# Designing a minibinder against flavodoxin

The target is flavodoxin from the Terrabacteria group: MSKITIVYWSGTGNTENIANLVAAGAREAGAEVTMLQPWDTNAEELAACEKIAFGCPAMGDEQLESEDFQPLWDSVKDQLKDKKIVLFGSYNWNSGEWMDLWAQEASQLGANLVADGLAILDSPEAGSDEEAAAKDLGAALAKA

The starting binder is: KSMRQRIIEAYRPLLQEYAARFSALRRAGASEAELDALWEEMEADAVANGYDPEIVRPLVEASPYLNF

In silico complex, binder last:
């Protein structure tokens, strides 16, 4: 049984909706999933995890959320070498540039990005390709 | 938990409603005047619901179209 930790930040709920679908896909693939927000965990706990899904929406000028998520990411990012991870988040402006930058940083740090970062416009609608993609992301991490 | 997150939680119903409406207007190609009108509506709605616009406005103005 694969164990997955999902840690995400969400303000109005769009990224949380994606996180729930990622969790559903991972559980359907047989994984045990723990869902955390940034204040529920720390670098030591995350560094001990085998598989992590990180979720954060595009904020400001293509940045991660600066008050809760970025400090957690900064605290753990140098411990992600070879760790199996996926990235996801919501945006409502531009075309997902923050995800490109975030995935590039994670790759440069040596993380094992199991799949392309998932950027979803607003929130995934029921029955949509975006809903399927979020579930597939969780399943891919579970199987990695 | 940051002060930003505490403010968002306190005002979440208002923020969720208007985030959805801003997103819809932007996708429909709304003019800046239409977006400004929605901002004015949000501010009035916040006051009518007992929210303090002086706390909400800086958060919303710093995050285009309530992207959070």
């Amino acid at each position: 049984m694969s164990k997955i930790t999902i840690v995400y930040w969400s303000g109005t709920g769009n990224t949380e909706n994606i996180a729930n679908l990622v969790a559903a896909g991972a559980r359907e693939a047989g994984a045990e999933v723990t869902m955390l927000q940034p204040w529920d965990t720390n670098a030591e706990e995350l560094a001990a995890c085998e598989k992590i899904a990180f979720g954060c929406p595009a904020m400001g000028d293509e940045q991660l959320e600066s008050e809760d998520f970025q400090p957690l990411w900064d605290s753990v990012k140098d411990q992600l070498k070879d760790k199996k991870i996926v990235l996801f988040g919501s945006y409502n402006w531009n075309s997902g540039e923050w995800m490109d930058l975030w995935a590039q940083e994670a790759s440069q740090l040596g993380a094992n990005l199991v799949a392309d970062g998932l950027a979803i416009l607003d929130s995934p609608e029921a029955g949509s390709d975006e809903e399927a993609a979020a579930k597939d992301l969780g399943a891919a991490l579970a199987k990695a | 938990k940051s002060m930003r997150q505490r403010i968002i939680e306190a005002y979440r119903p208002l923020l969720q409603e208007y985030a959805a409406r801003f997103s819809a207007l932007r996708r429909a190609g709304a003019s800046e005047a239409e977006l400004d009108a929605l901002w004015e509506e949000m501010e009035a709605d916040a006051v009518a619901n007992g929210y303090d616009p002086e706390i909400v406005r800086p958060l919303v103005e710093a995050s285009p179209y309530l992207n959070f």

Structures and outcomes alike are computed rather than measured, with each effect drawn from a comparison of predicted interfaces.

## The binder's two ends

Say we engineer K1E into the binder: is the prediction a gain, a loss, or no real change in binding? A large loss. In the binder's N-terminal loop, Lys1 rests against the target's Trp39, while the mutant has no reliable placement. Glutamate is shorter and oppositely charged, so it may cover the ring poorly and be repelled by the target's nearby Asp68. The starting design remains the incumbent, the best design so far.

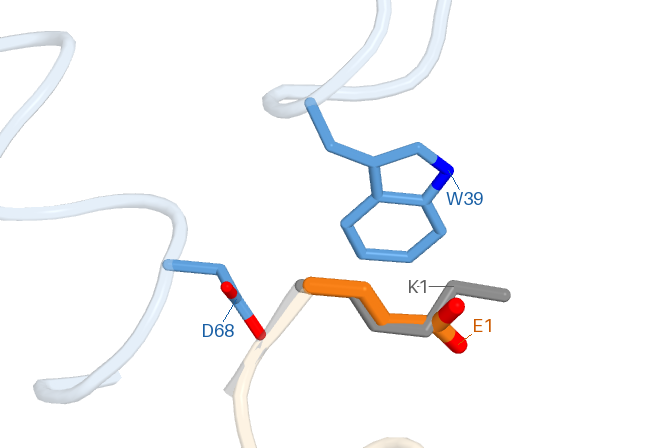
K1E beside the target's Trp39 and Asp68, with the old side chain gray, the new one orange and target residues blue. Only one of the repeated predictions is pictured each time, with dashes for its possible hydrogen bonds; some don't hold up in repeat predictions, and the text doesn't count them.

How would you rate N67R for affinity: positive, negative, or null? Negative, by prediction. Asn67, in the binder's C-terminal loop, hydrogen-bonds to the backbone of the target's Ala58 and lies against its Tyr91 and Asn92. The mutant's position is too uncertain to read contacts from. Arginine may be too long for a site that accommodates a compact amide, and the edit is dropped.

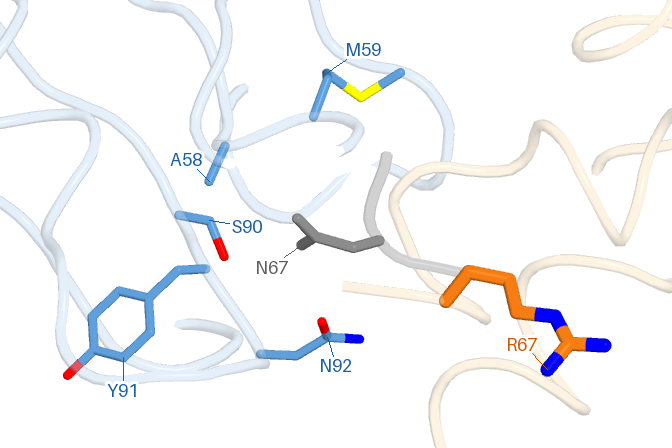
N67R laid onto the earlier design's pose, with the target's Ala58, Met59, Ser90, Tyr91 and Asn92.

What is your call on I8Y: keep, cut, or indifferent? Cut; predicted binding worsens sharply. Ile8, on the binder's helix 1, fits against the target's Trp9 and Gly11. No dependable complex emerges with tyrosine. Packing against glycine means approaching the backbone closely, which plausibly leaves too little room for a large ring.

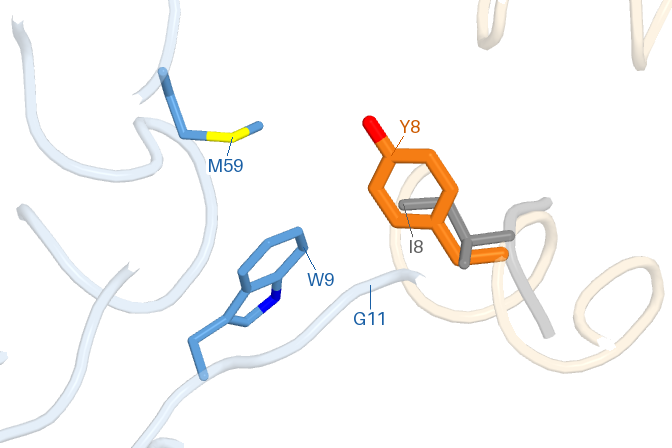
I8Y with the target's Trp9, Gly11 and Met59.

If the budget covers only mutants expected to improve binding, does Q5M qualify? It qualifies; predicted binding goes up. On the binder's helix 1, Gln5 hydrogen-bonds to the target's Trp9 and touches its Trp39. Methionine gives up the bond and lies against both rings, suggesting that flexible, nonpolar packing is worth more here than the polar contact. This mutant becomes the incumbent.

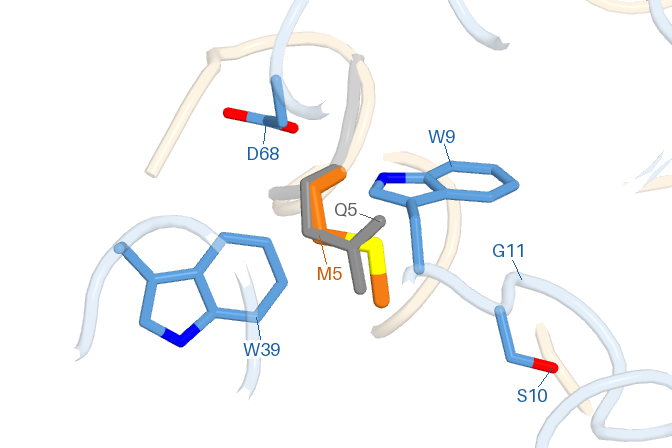
Q5M with the target's Trp9, Ser10, Gly11, Trp39 and Asp68.

## Helix 1 and the terminal loops

Where does the R26K mutant stand relative to the incumbent? About level in predicted binding. Arg26, on the binder's helix 1, leans on the target's Trp93, and lysine does the same. Both offer a long carbon chain ending in a positive charge, either of which can suit an aromatic ring. With no clear gain, the binder keeps Arg26.

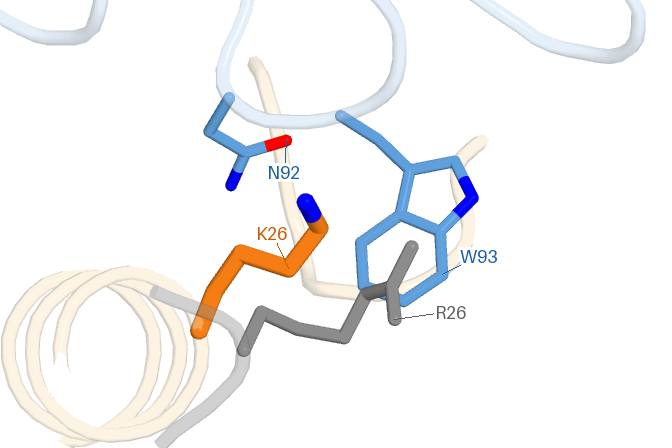
R26K with the target's Asn92 and Trp93.

Suppose we put F68L into the binder: gain, loss, or no real change? A predicted gain. The binder's C-terminal Phe68 nestles among the target's Trp9, Gly11, Thr12 and Met59, and its backbone hydrogen-bonds to Thr12. Leucine preserves all of this and adds a backbone bond to the target's Gly11. The contacts differ little, but the smaller, more adaptable side chain may fit the space more comfortably. F68L joins Q5M in the incumbent.

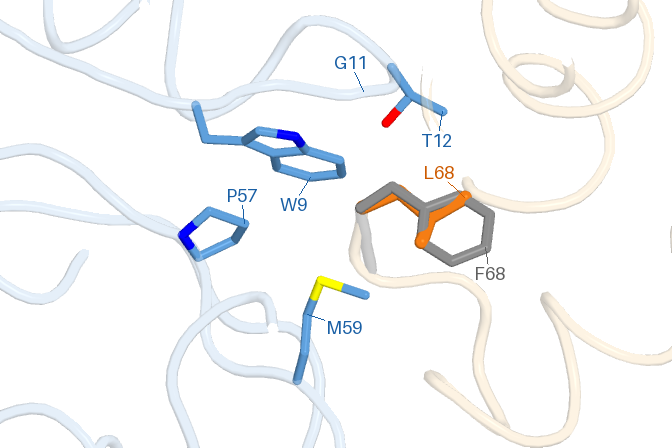
F68L with the target's Trp9, Gly11, Thr12, Pro57 and Met59.

Is R12A positive, negative, or null for affinity? Most likely negative, as modelled. Arg12 reaches from the binder's helix 1 to hydrogen-bond with the backbone of the target's Gly11, whereas alanine makes no lasting contact. The binder's Gln16 also loses its bond to the target's Thr12 backbone. New packing between the binder's Pro64 and the target's Trp93 apparently cannot make up for the looser hold on this loop, so arginine stays.

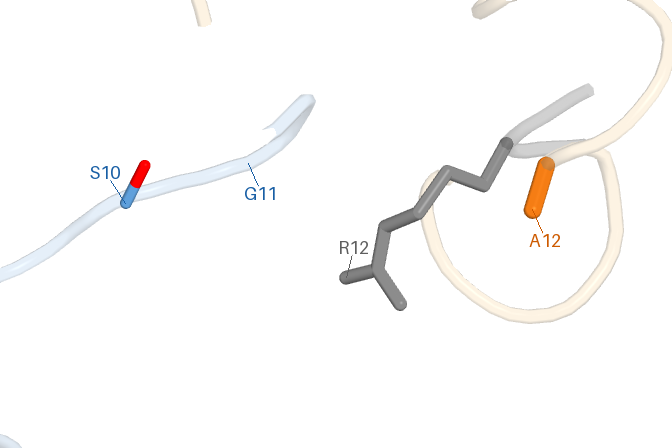
R12A with the target's Ser10 and Gly11.

Keep, cut, or indifferent: which is it for Q16E? Cut; modelled binding worsens. Gln16, on the binder's helix 1, touches the target's Thr12 and hydrogen-bonds to its backbone. Glutamate still touches it, but the bond disappears and the binder shifts. A likely reason is that glutamine's amide can donate a hydrogen bond, while a charged carboxylate of similar shape can only accept.

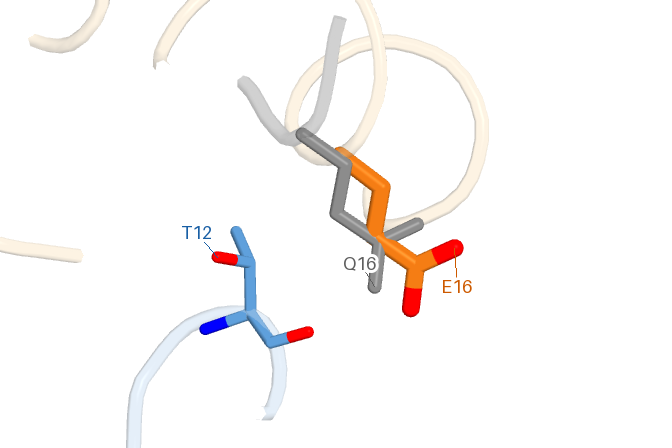
Q16E with the target's Thr12.

With funds only for better predicted binders, does K1E qualify when made in the current incumbent? It doesn't; computed binding drops steeply. The binder's N-terminal Lys1 still lies on the target's Trp39, and glutamate again leaves the complex without a trustworthy arrangement. Q5M/F68L does not rescue the charge reversal, which may be unwelcome near the target's acidic Glu67 and Asp68.

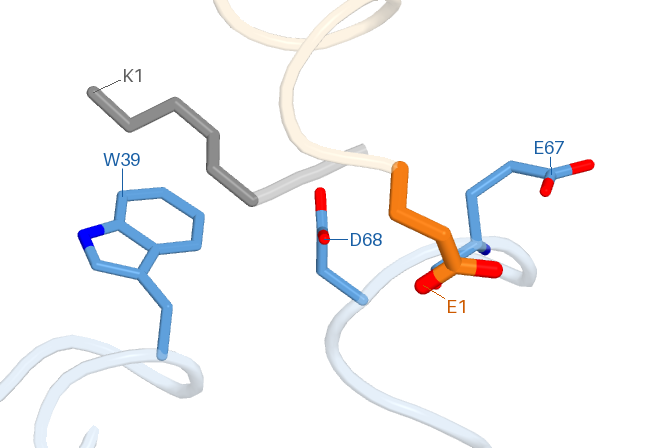
K1E laid onto the earlier design's pose, with the target's Trp39, Glu67 and Asp68.

## Helix 3 and the C-terminal loop

Could you place the A62N mutant relative to the incumbent? Far behind in predicted binding. Ala62, on the binder's helix 3, makes a backbone-to-backbone hydrogen bond with the target's Gly60. Asparagine holds no steady contact, and the backbone of the binder's Tyr65 also lets go of the target's Asn92. The larger side chain may disturb how this stretch sits, breaking bonds that it takes no part in. Alanine stays.

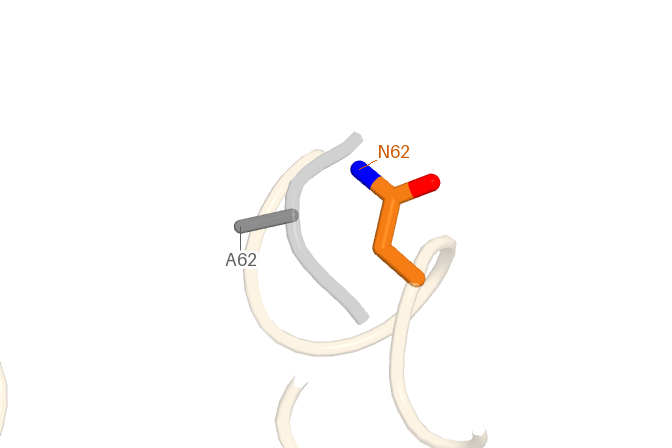
A62N with the old binder laid onto the new pose and no target residue close enough to be drawn.

Say we introduce N67V: gain, loss, or no real change in binding? A large predicted loss. In the incumbent's C-terminal loop, Asn67 hydrogen-bonds to the target's backbone at Ala58 and Ser90. Valine retains the packing against the target's Tyr91 and Asn92 but has no polar side-chain group to make those bonds. Together with the arginine result, this suggests a need for both compactness and hydrogen bonding. The edit is discarded.

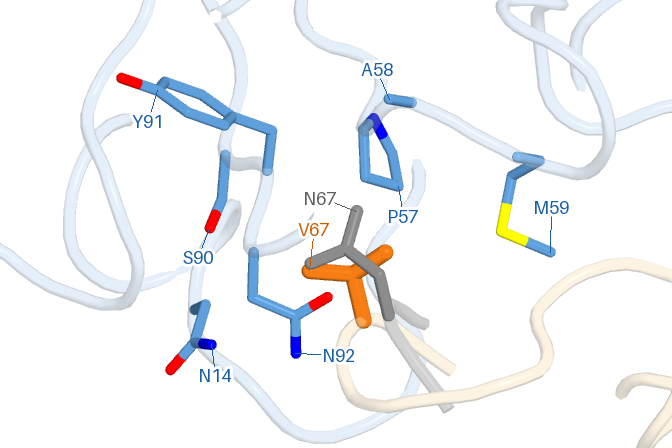
N67V with target residues including Ala58, Ser90, Tyr91 and Asn92.

Would you rate L68V as positive, negative, or null for affinity? Strongly negative, by prediction. At the binder's C-terminus, valine abandons leucine's contacts with the target's Trp9, Gly11, Thr12 and Met59. It instead touches the target's Pro57 and uses its backbone to bond with Ser10 and Thr15.

The binder's tail rearranges, with Leu66 bonding to the target's Thr12 and Asn67 trading the target's Ala58 for Asn14. Bonds from the binder's Ser23 and Tyr65 to the target's Asp122 and Asn92, respectively, are lost. Short, beta-branched valine probably cannot fill leucine's place, and the new bonds do not appear to compensate. Leucine stays.

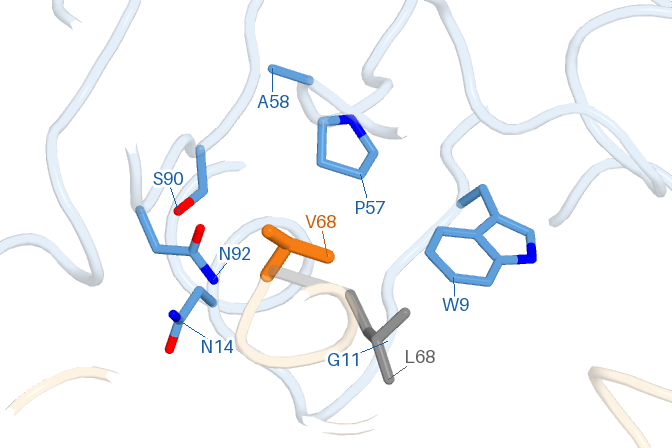
L68V with target residues including Trp9, Gly11, Asn14, Pro57 and Ala58.

What is the call on Y65H: keep, cut, or indifferent? Indifferent; predicted binding is about flat. In the binder's C-terminal loop, Tyr65 lies against the target's Trp93 and bonds through its backbone to the target's Asn92. Histidine keeps both interactions, so tyrosine's larger ring and hydroxyl seem dispensable. The incumbent is unchanged.

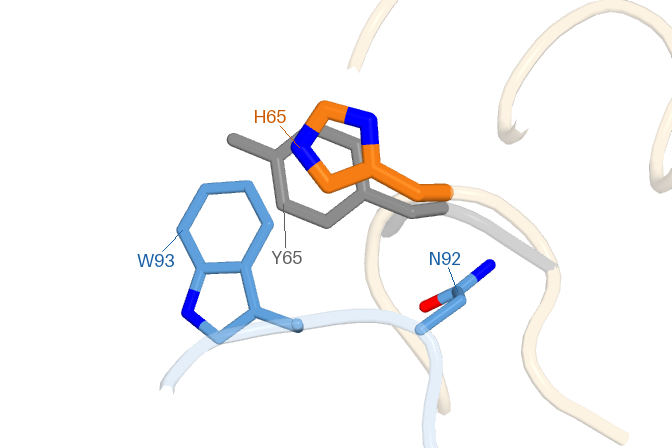
Y65H with the target's Asn92 and Trp93.

Does A62S earn a place in a budget reserved for improved binding? It doesn't; computed binding is essentially flat. Serine on the binder's helix 3 preserves alanine's backbone bond to the target's Gly60. Set beside asparagine, it suggests that small size matters here and that a hydroxyl adds little. The binder keeps Ala62.

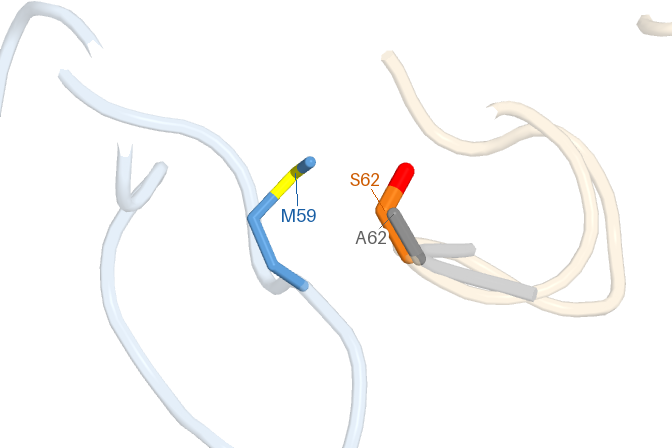
A62S with the target's Met59.

How does the Y65T mutant compare with the incumbent in binding the target? Roughly level, as modelled. Threonine in the binder's C-terminal loop maintains the contact with the target's Trp93 and the backbone bond to its Asn92, and adds a side-chain bond to that asparagine. An extra hydrogen bond need not help, perhaps because it only replaces one with water. Tyrosine is retained.

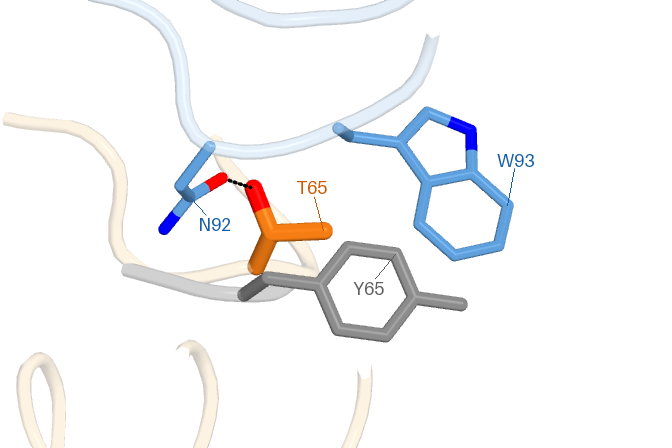
Y65T with the target's Asn92 and Trp93.

## Helices 1 and 2 and the C-terminus

If we engineer E32P into the binder, is it a gain, a loss, or no real change? A gain in predicted binding. Position 32 sits on the binder's helix 2, where neither glutamate nor proline has a persistent contact with the target. Elsewhere, the binder's Leu35 now meets the target's Trp93, and the binder's Pro64 meets the target's Gly60. Proline restricts the backbone and may settle the helices differently, though the contacts do not establish how. E32P is carried forward.

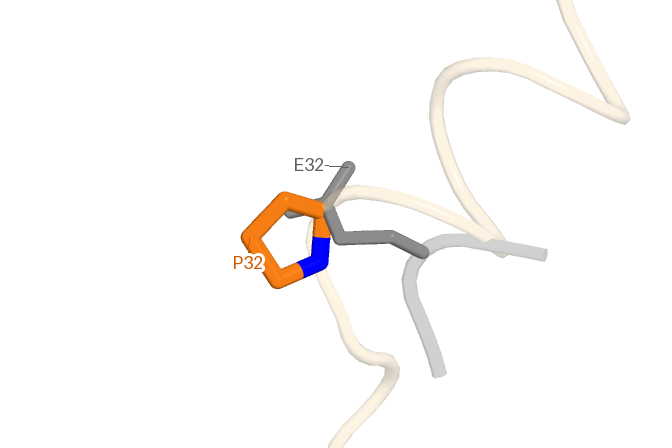
E32P, with no target residue close enough to be drawn.

How does L68F rate for affinity: positive, negative, or null? Markedly negative, according to the prediction. Phenylalanine at the binder's C-terminus keeps leucine's packing partners and its bonds to the target's Gly11 and Thr12 backbone. Its other bond to Thr12 gives way to bonds with the target's Ser10 and Gly13. The binder's Asn67 gains a bond to the target's Ser90, while the binder's Pro64 leaves the target's Gly60. These changes do not readily explain so large a drop, but both directions of the swap favor leucine, which stays.

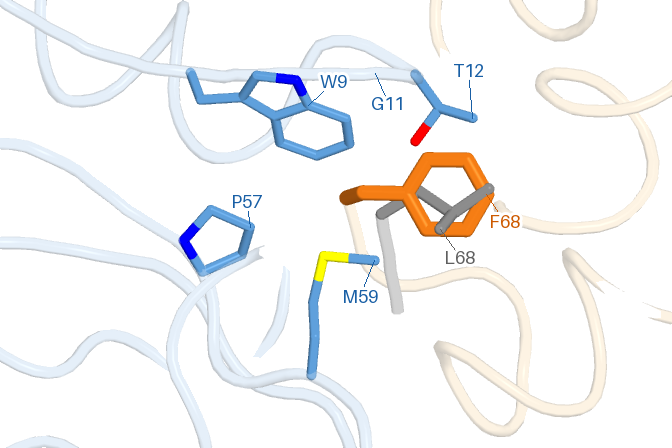
L68F with the target's Trp9, Gly11, Thr12, Pro57 and Met59.

Can you give a call on S23A: keep, cut, or indifferent? Cut; predicted binding worsens greatly. Ser23, on the binder's helix 1, hydrogen-bonds to the target's Asp122, which alanine only grazes. The binder's Arg26 also comes off the target's Trp93, and its Leu68 off the target's Met59, while its Pro64 moves from the target's Gly60 to Trp93. The hydroxyl therefore seems to help position much of the interface.

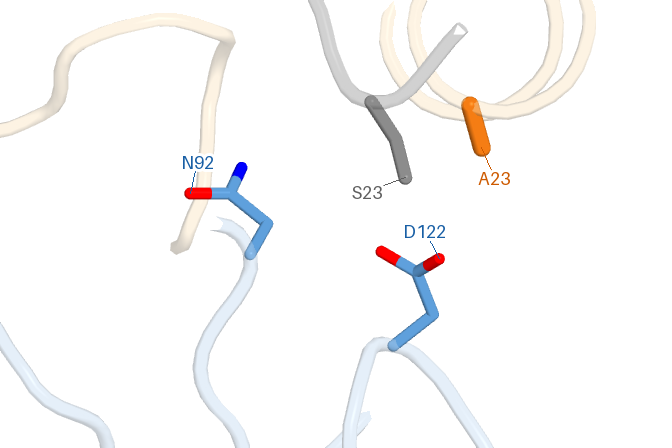
S23A with the target's Asn92 and Asp122.

## The whole interface

The best design carries Q5M/E32P/F68L. Its interface is confidently modelled, and its predicted binding is far better than that of the starting binder.

Its sequence is: KSMRMRIIEAYRPLLQEYAARFSALRRAGASPAELDALWEEMEADAVANGYDPEIVRPLVEASPYLNL

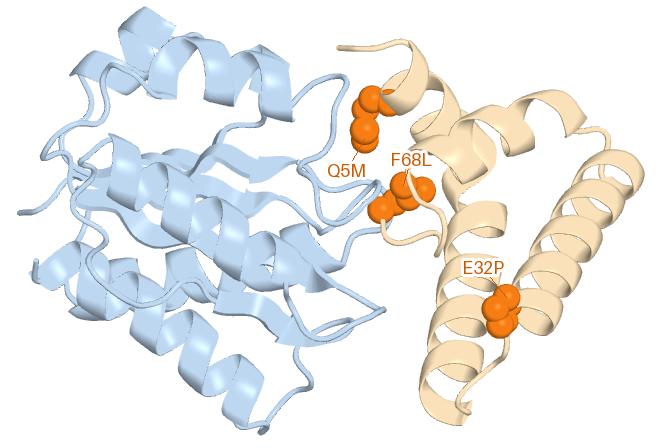
The whole final complex, with the target pale blue, the binder pale orange and the side chains that differ from the start as orange spheres.

The predictions favor well-fitted, nonpolar side chains around the target's Trp9: methionine at binder position 5, isoleucine at 8 and leucine at 68. Size and shape appear decisive, since tyrosine at 8 and both phenylalanine and valine at 68 fare worse.

They also favor hydrogen-bond donors that reach the target's loops. The binder's Arg12, Gln16 and Asn67 engage the target's backbone, and its Ser23 engages the target's Asp122. Each replacement tried at these positions lowers predicted affinity. Binder position 62 calls for something small, alanine or serine, that preserves the backbone bond to the target's Gly60.

Around the target's Trp93 there is more freedom, with arginine or lysine serving at binder position 26, and tyrosine, histidine or threonine at 65. Proline at 32 is favored even without touching the target. Above all, the predictions argue against glutamate at binder position 1, added bulk at 8 or 62, the swaps tried for leucine at 68, and removing the polar groups at 23 or 67.